Recognition of a Helix-Turn-Helix Regulator by a Minibinder

An arginine near the start of a helix stands at the center of this site, offering a positive tip for salt bridges and a long stem for packing. It belongs to a helix-turn-helix transcriptional regulator from Gemmatimonadota, possibly one domain of a larger protein. All structures and binding outcomes here are computed, and none has been checked by experiment.

Target sequence: MNTIVSTSRTPDVLRELGARLKTVRLRQNLRVKDLAARAGVGARTIDRMEAGYSVGTDTLVRIMRGLGRIQAFEAFIPPPEPSPYEIDRLKGKQRQRASRRPPPESGS

Starting binder, 75 residues: GAREITEEMISRLEELLEAGPYDFDEQMAVLQELEDRAKAEGISADAINTMWNTVDRRGDELDDELEAREAAAAQ

The predicted pose of the binder on its target:
């Protein structure tokens, strides 16, 4: 069971992420020592990450960069889009009547 | 505190590497207990991360030393 779902617990998610990162490294024919050198972290740090132990978020970023996967963060947490309301305020237009305004008489 | 536990983690790491080659599962079985002690003493997550960075750096140094020792013995 390698799927991450909404009810997955943090330790299980970390274990799965570590396993996936290990797979990516192995597909690039990198030893742990090679990735560690690229990322600027210790080899034992890579071992802990790949086994699903907690590491700092700065370490995660360094490892993703070492794997050539830094752009994955754009898909992971894309830049937020402004809402239509925020867009209207930025354009300086007068506020239109709220779209949820009830009719004056629904039972009449 | 954090310094004392870090020094103990390093001491245990040195003992393991003198007894045999690096084994990740064996290392974590020993060192995890010391991390748990740090948590129980109220050492912060940031300080625990620094402890691990220090331990990992020492482990890399020991790996290099063992490789050099093995290379010299093979000569």
């Amino acid at each position: 069971m390698n799927t991450i779902v909404s009810t997955s617990r943090t330790p299980d998610v970390l274990r799965e992420l570590g396993a996936r990162l290990k797979t990516v490294r192995l597909r690039q024919n990198l030893r742990v020592k090679d990735l560690a050198a690229r990322a600027g972290v210790g080899a034992r740090t890579i071992d802990r990450m790949e086994a699903g132990y907690s590491v700092g978020t700065d370490t995660l970023v360094r490892i993703m960069r070492g794997l050539g996967r830094i752009q994955a963060f754009e898909a992971f947490i894309p830049p937020p889009e402004p809402s239509p309301y925020e867009i209207d305020r930025l354009k300086g237009k007068q506020r239109q009547r709220a779209s949820r305004r009830p009719p004056p008489e629904s039972g009449s | 505190g954090a310094r004392e536990i870090t020094e103990e983690m390093i001491s245990r790491l040195e003992e393991l590497l003198e007894a045999g080659p690096y084994d990740f599962d064996e290392q974590m079985a020993v060192l995890q207990e010391l991390e748990d002690r740090a948590k129980a003493e109220g050492i912060s997550a940031d300080a625990i991360n620094t402890m691990w960075n220090t331990v990992d750096r020492r482990g890399d140094e020991l790996d290099d030393e063992l490789e050099a020792r093995e290379a010299a013995a093979a000569q």

On the target, R44 shares its helix with A43, T45, D47, R48 and A51, flanked by G42 and Y53 in loops. Mutations are always in the binder. Each candidate is compared with the parent sequence, the best design so far.

1. The first candidate combines F24K, W52K and D60L. In helix 2, F24 packs on the target's D47, R48, A51 and Y53; in helix 3, W52 lies against R48, and D60 touches G42 and hydrogen-bonds to the A43 backbone. Predicted affinity is far lower, and no reliable complex emerges. Lysines near R48 probably replace packing with repulsion, while leucine cannot keep the backbone bond.

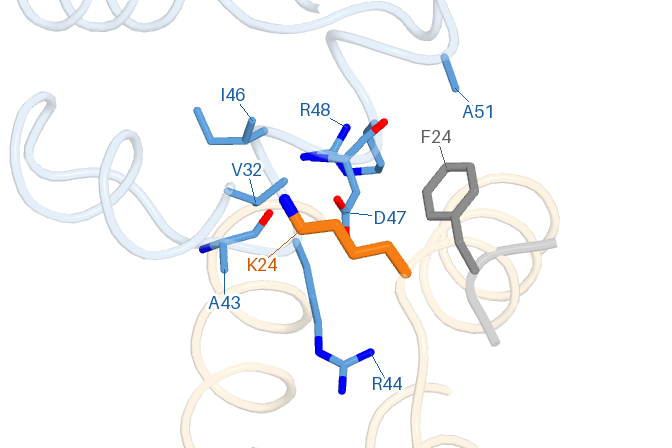
F24K overlaid on the parent's pose near target D47, R48 and A51, with the old side chain gray, the new orange and target residues blue. Dashes in these pictures mark polar contacts in a single prediction; the description keeps to bonds found in a majority of the models.

2. Y22R, G59D and D60N come next. The loop residue Y22 packs on target R44 and D47 and hydrogen-bonds to D47, G59 in helix 3 grazes R44, and D60 holds the A43 backbone. The calculation strongly disfavors this candidate. Its placement is uncertain; positive charge or crowding near R44 could be responsible, as could the charge lost at 60.

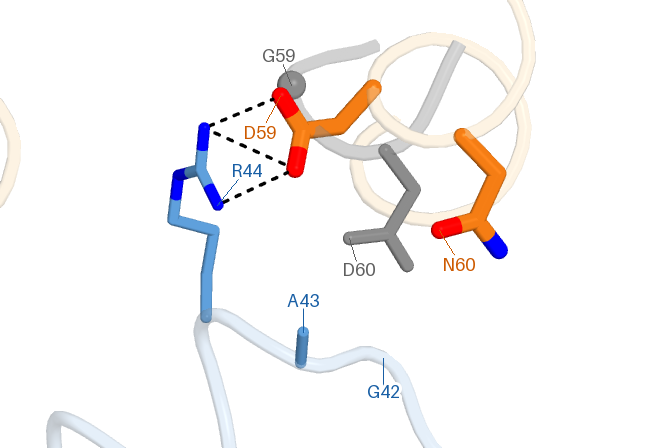
D60N and G59D beside target G42, A43 and R44.

3. D56A alters a helix 3 aspartate that packs on target R44 and T45, hydrogen-bonds to T45 and forms a salt bridge with R48. By the model, binding is much less likely, with no dependable pose. Alanine can make neither polar interaction, so this lone mutation suggests that the carboxylate is an anchor.

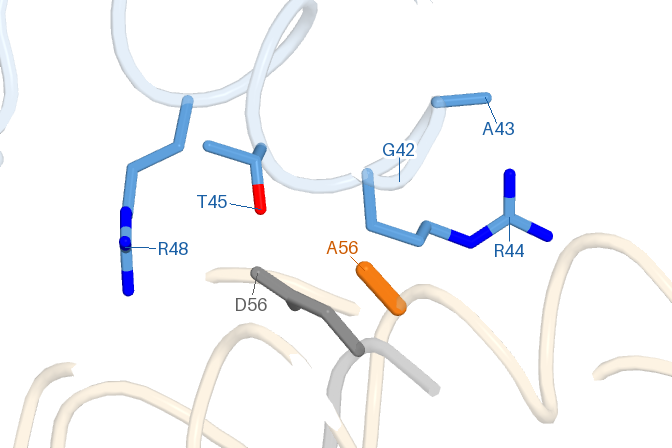
D56A with target R44, T45 and R48.

4. Y22F removes the hydroxyl from the loop tyrosine that contacts target R44 and hydrogen-bonds to D47. Predicted affinity is higher, and this becomes the parent sequence. F22 has no steady target contact, but binder D25 now hydrogen-bonds to Y53, Q32 packs on Y53, and N49 bonds to the G56 backbone. Releasing the loop may let the helices settle more closely.

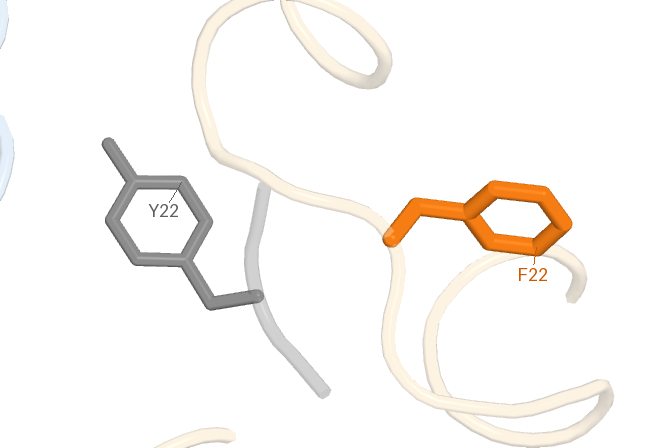
Y22F, with the old binder overlaid on the new pose and no target residue close enough to draw.

5. D36E lengthens a helix 2 acid that has no steady contact with the target. The calculation is essentially indifferent, and the parent stays. E36 also sits clear of the target, so keeping the charge probably changes little. The bond from binder N49 to target G56 disappears without evident cost.

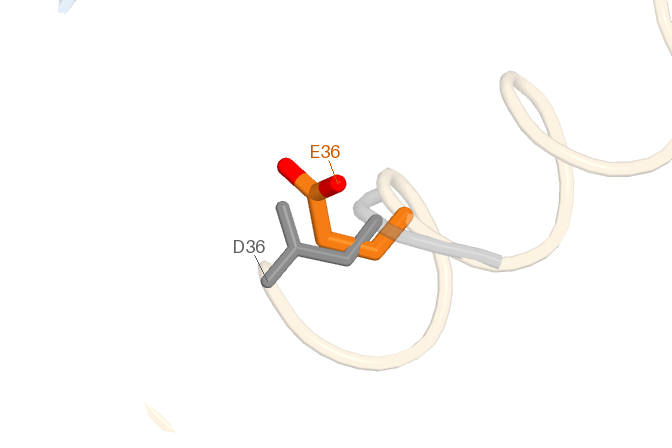
D36E, with no target residue close enough to draw.

6. D63E extends the helix 3 residue that forms a salt bridge with target R44. Predicted affinity is about the same, and the mutation is not kept. E63 preserves the bridge and adds packing on R44, while the N49 bond to G56 lapses. A flexible arginine can presumably meet an acid of either length.

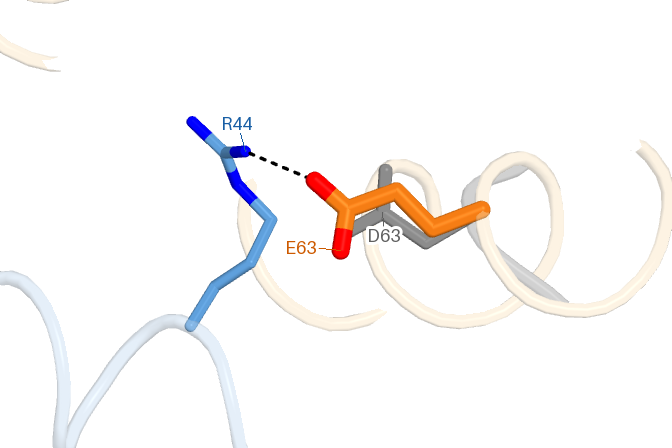
D63E beside target R44.

7. This candidate carries I10L, L17A and Q32E. In helix 1, I10 makes no steady target contact and L17 only brushes R44; Q32 in helix 2 packs on Y53. It is heavily disfavored by the calculation. E32 still packs on Y53, A17 loses touch with R44, and the N49 bond goes, changes too small to explain the result. Poorer packing within the binder is one possibility.

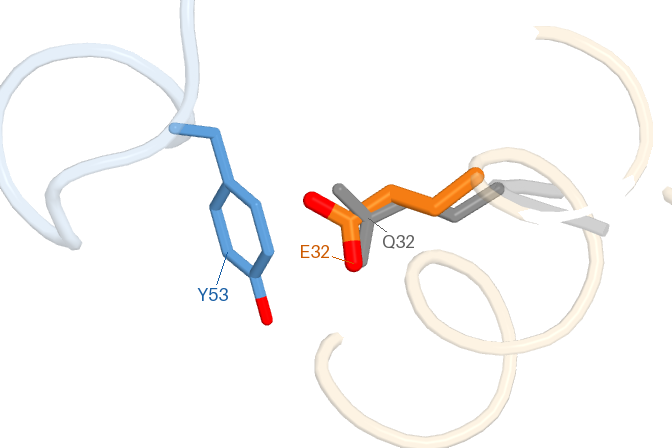
Q32E beside target Y53.

8. L13Q, L17V and D60P arrive together. L13 in helix 1 packs on target R44, L17 skims it, and in this parent D60 lies against G42, A43 and R44, bonding to the backbone of the last two. The model makes binding far less likely. The pose shifts: Q13 and V17 leave R44, and P60 touches V41 and G42. New contacts form, including binder F22 on R44, but D25 and Q32 lose Y53, and Q27 loses its hydrogen bond to R44. Proline cannot replace the carboxylate and may distort helix 3.

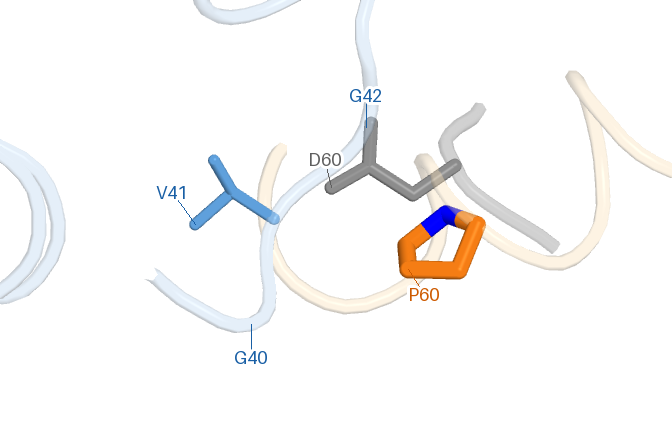
D60P near target G40, V41 and G42, with the old binder overlaid on the new pose.

9. L17A, M28D and D60Q change a light contact with target R44, a helix 2 methionine packed on R48 and Y53, and the backbone-binding aspartate. Predicted affinity falls sharply, and the model cannot place the binder with confidence. Aspartate at 28 might attract R48, but probably offers too little nonpolar surface to cover Y53; the other mutations may add to the loss.

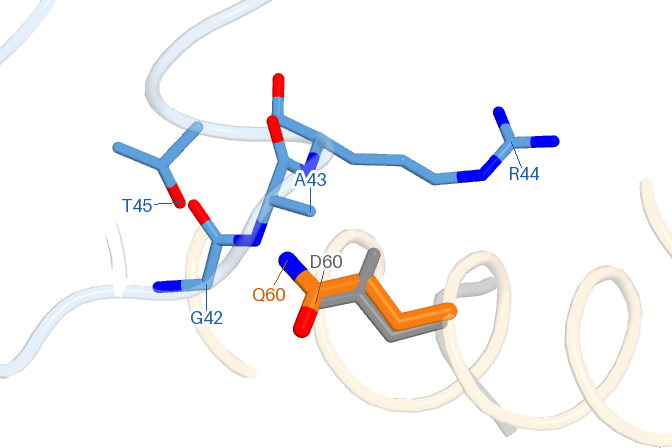
D60Q overlaid on the parent's pose near target G42, A43, R44 and T45.

10. With L17Y, D25I and D60L, the residues replaced are the leucine at the edge of target R44, the helix 2 aspartate bonded to Y53, and the aspartate bonded to the A43 and R44 backbone. This candidate is much less likely to bind, by the model. No clear pose results. Neither aliphatic side chain can accept the old hydrogen bonds, and tyrosine may crowd position 17.

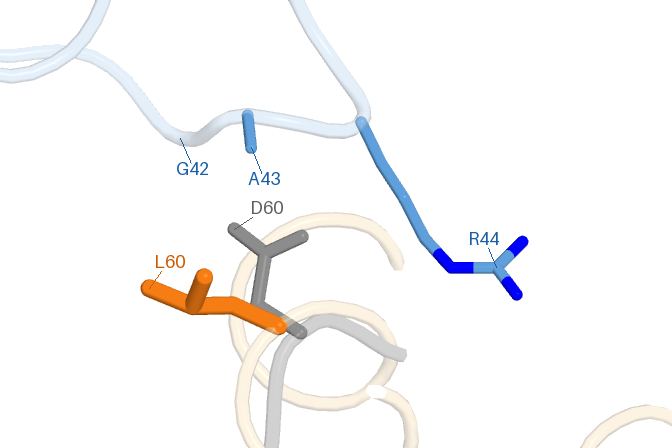
D60L overlaid on the parent's pose near target G42, A43 and R44.

11. P21L, D36E and E67K follow. P21 in the loop and D36 have no steady target contact, while E67 in helix 3 forms a salt bridge with target K33. The calculation favors this candidate, and all three mutations enter the parent sequence. None of the new residues steadily touches the target, and both the K33 bridge and the N49 bond to G56 are gone, so contacts do not explain the gain. D36E alone was neutral, which hints at the other two or the combination.

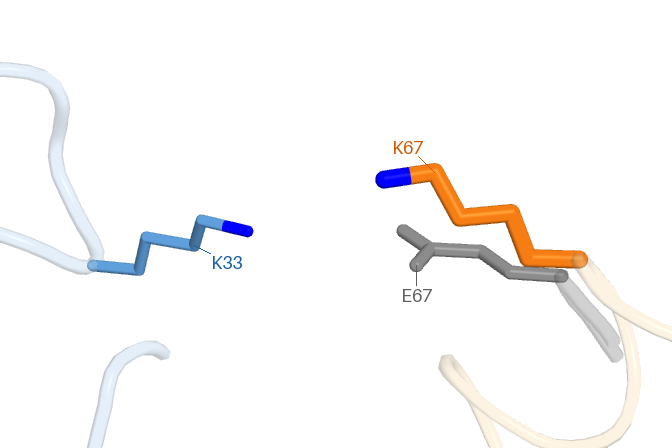
E67K with target K33.

12. F24S, Q27Y and M28W all lie in helix 2. F24 covers the target from D47 to Y53, Q27 hydrogen-bonds to R44, and M28 packs on R48 and Y53. Predicted affinity is much lower, with no trustworthy arrangement of the chains. Serine likely leaves a gap that larger rings one turn away cannot fill.

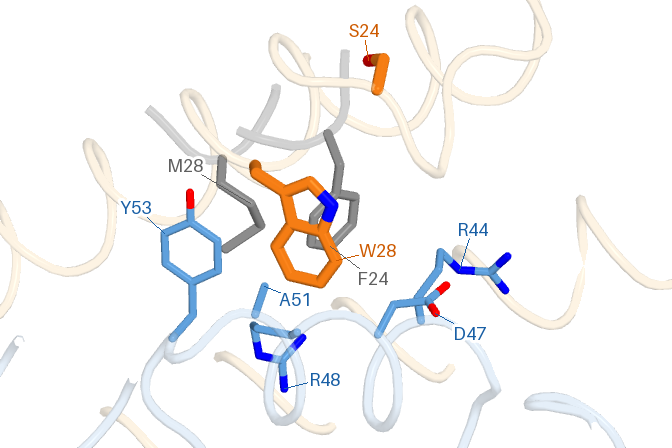
M28W and F24S with target R44, D47, R48, A51 and Y53.

13. W52F, D56E and G59F alter helix 3, where W52 rests on target R48, D56 links T45 and R48, and G59 just reaches R44. The set is strongly disfavored by the calculation, which settles on no firm pose. A smaller ring may cover R48 less well, while added bulk at 56 and 59 could push the helix away.

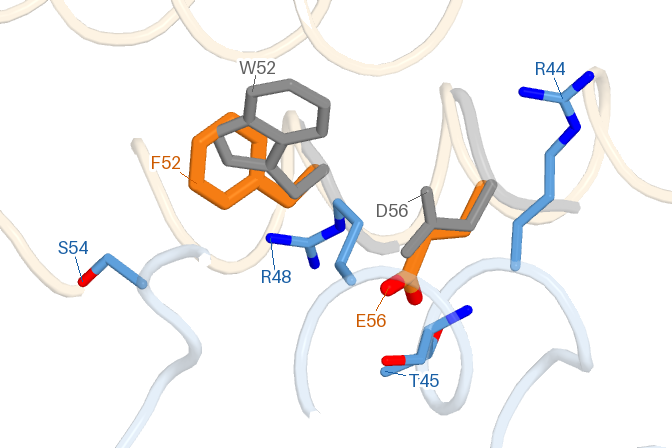
D56E and W52F overlaid on the parent's pose near target R44, T45 and R48.

14. F24W, D25F and D60E enlarge the ring beside target A51 and the acids bonded to Y53 and to the A43 and R44 backbone. Binding becomes far less likely in the model. No convincing complex forms. Tryptophan may not fit, F25 cannot keep the hydrogen bond, and glutamate may overshoot a backbone that has little freedom to move.

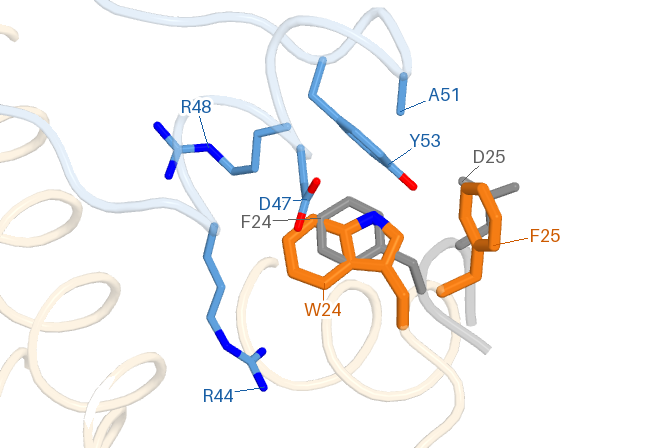
F24W and D25F with target D47, R48, A51 and Y53.

15. M28D, Q32E and D56E replace two residues that pack on target Y53 and the aspartate between T45 and R48. Predicted affinity drops steeply. The binder adopts a different pose, in which D28 grazes G42 through R44, E32 forms a salt bridge with R44, and E56 merely packs on T45. The new bridge apparently cannot make up for the lost contacts with R48 and Y53.

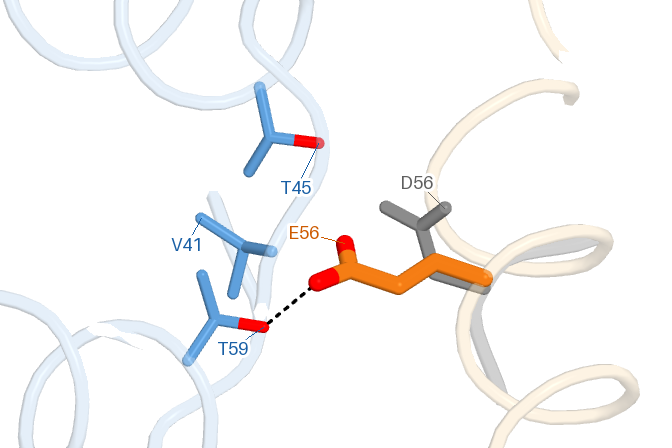
D56E near target V41, T45 and T59, with the old binder overlaid on the new pose.

16. In M9A, D56E and D63M, the helix 1 methionine has no steady target contact, whereas D56 pairs with target R48 and D63 with R44. The calculation disfavors the candidate by a wide margin and leaves its pose unresolved. Methionine cannot form a salt bridge, and the longer acid at 56 may again be out of position.

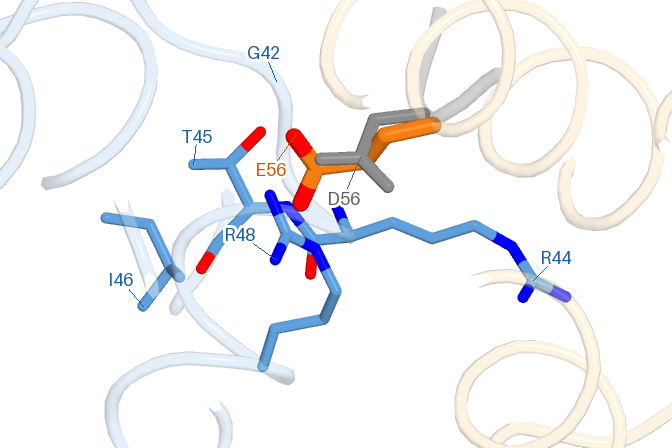
D56E overlaid on the parent's pose near target R44, T45 and R48.

17. M28D, D60N and D63M act on the packing against target R48 and Y53, the backbone bonds at A43 and R44, and the R44 salt bridge. By the model, this binder is far less likely to bind. It docks differently: D28 bonds to the R44 backbone, N60 moves to V41 and R62, and M63 has no steady contact. Moving negative charge from helix 3 to helix 2 may undo the original alignment.

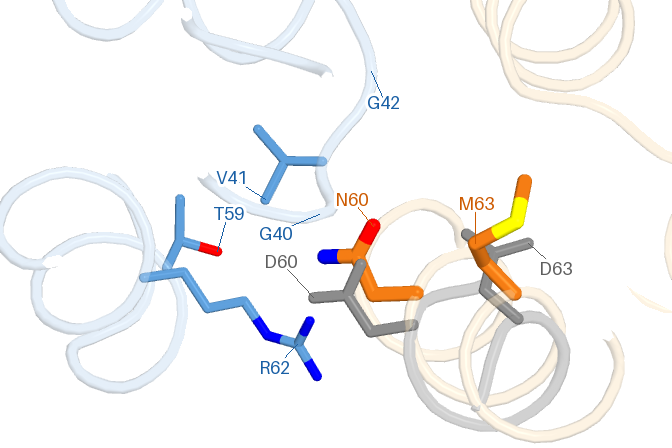
D60N and D63M near target V41, G42 and R62, with the old binder overlaid on the new pose.

18. L13A shortens the helix 1 leucine that packs on target R44. Predicted affinity is far lower, and no well-defined pose remains. Since the mutation stands alone, the leucine itself matters, probably by supporting the arginine, the binder's own fold, or both.

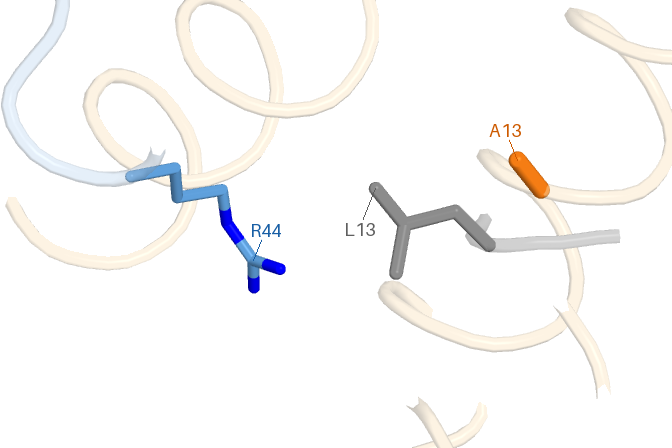
L13A overlaid on the parent's pose beside target R44.

The best design is candidate 11, carrying P21L, Y22F, D36E and E67K. Its predicted affinity is much higher than that of the starting binder, and its interface is modelled with confidence.

Final sequence: GAREITEEMISRLEELLEAGLFDFDEQMAVLQELEERAKAEGISADAINTMWNTVDRRGDELDDELKAREAAAAQ

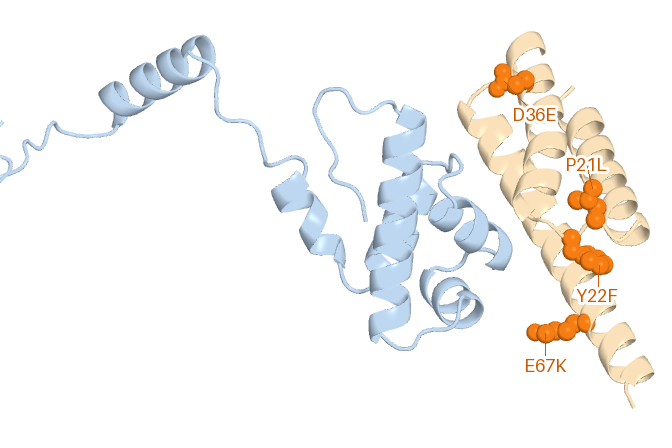
The final complex, with the target pale blue, the binder pale orange and side chains that differ from the start as orange spheres.

The predictions favor a binder that meets the target's arginines with both acids and nonpolar packing. Around R44, L13 supplies packing, Q27 a hydrogen bond and position 63 a salt bridge, from either aspartate or glutamate. D56 joins T45 to R48, and D60 binds the backbone at the start of the target helix, where exposed amides suit a carboxylate. F24, M28 and W52 cover R48, with the first two extending to Y53, which D25 and Q32 also engage. N49 adds a hydrogen bond to target D58.

Single mutations give the firmest guidance: the model prefers leucine to alanine at 13, aspartate to alanine at 56, and phenylalanine to tyrosine at 22. Evidence from combined mutations argues more tentatively against replacing D60, lengthening D56, resizing F24 or putting charge into the nonpolar patch. The outlying salt bridge to target K33 appears dispensable.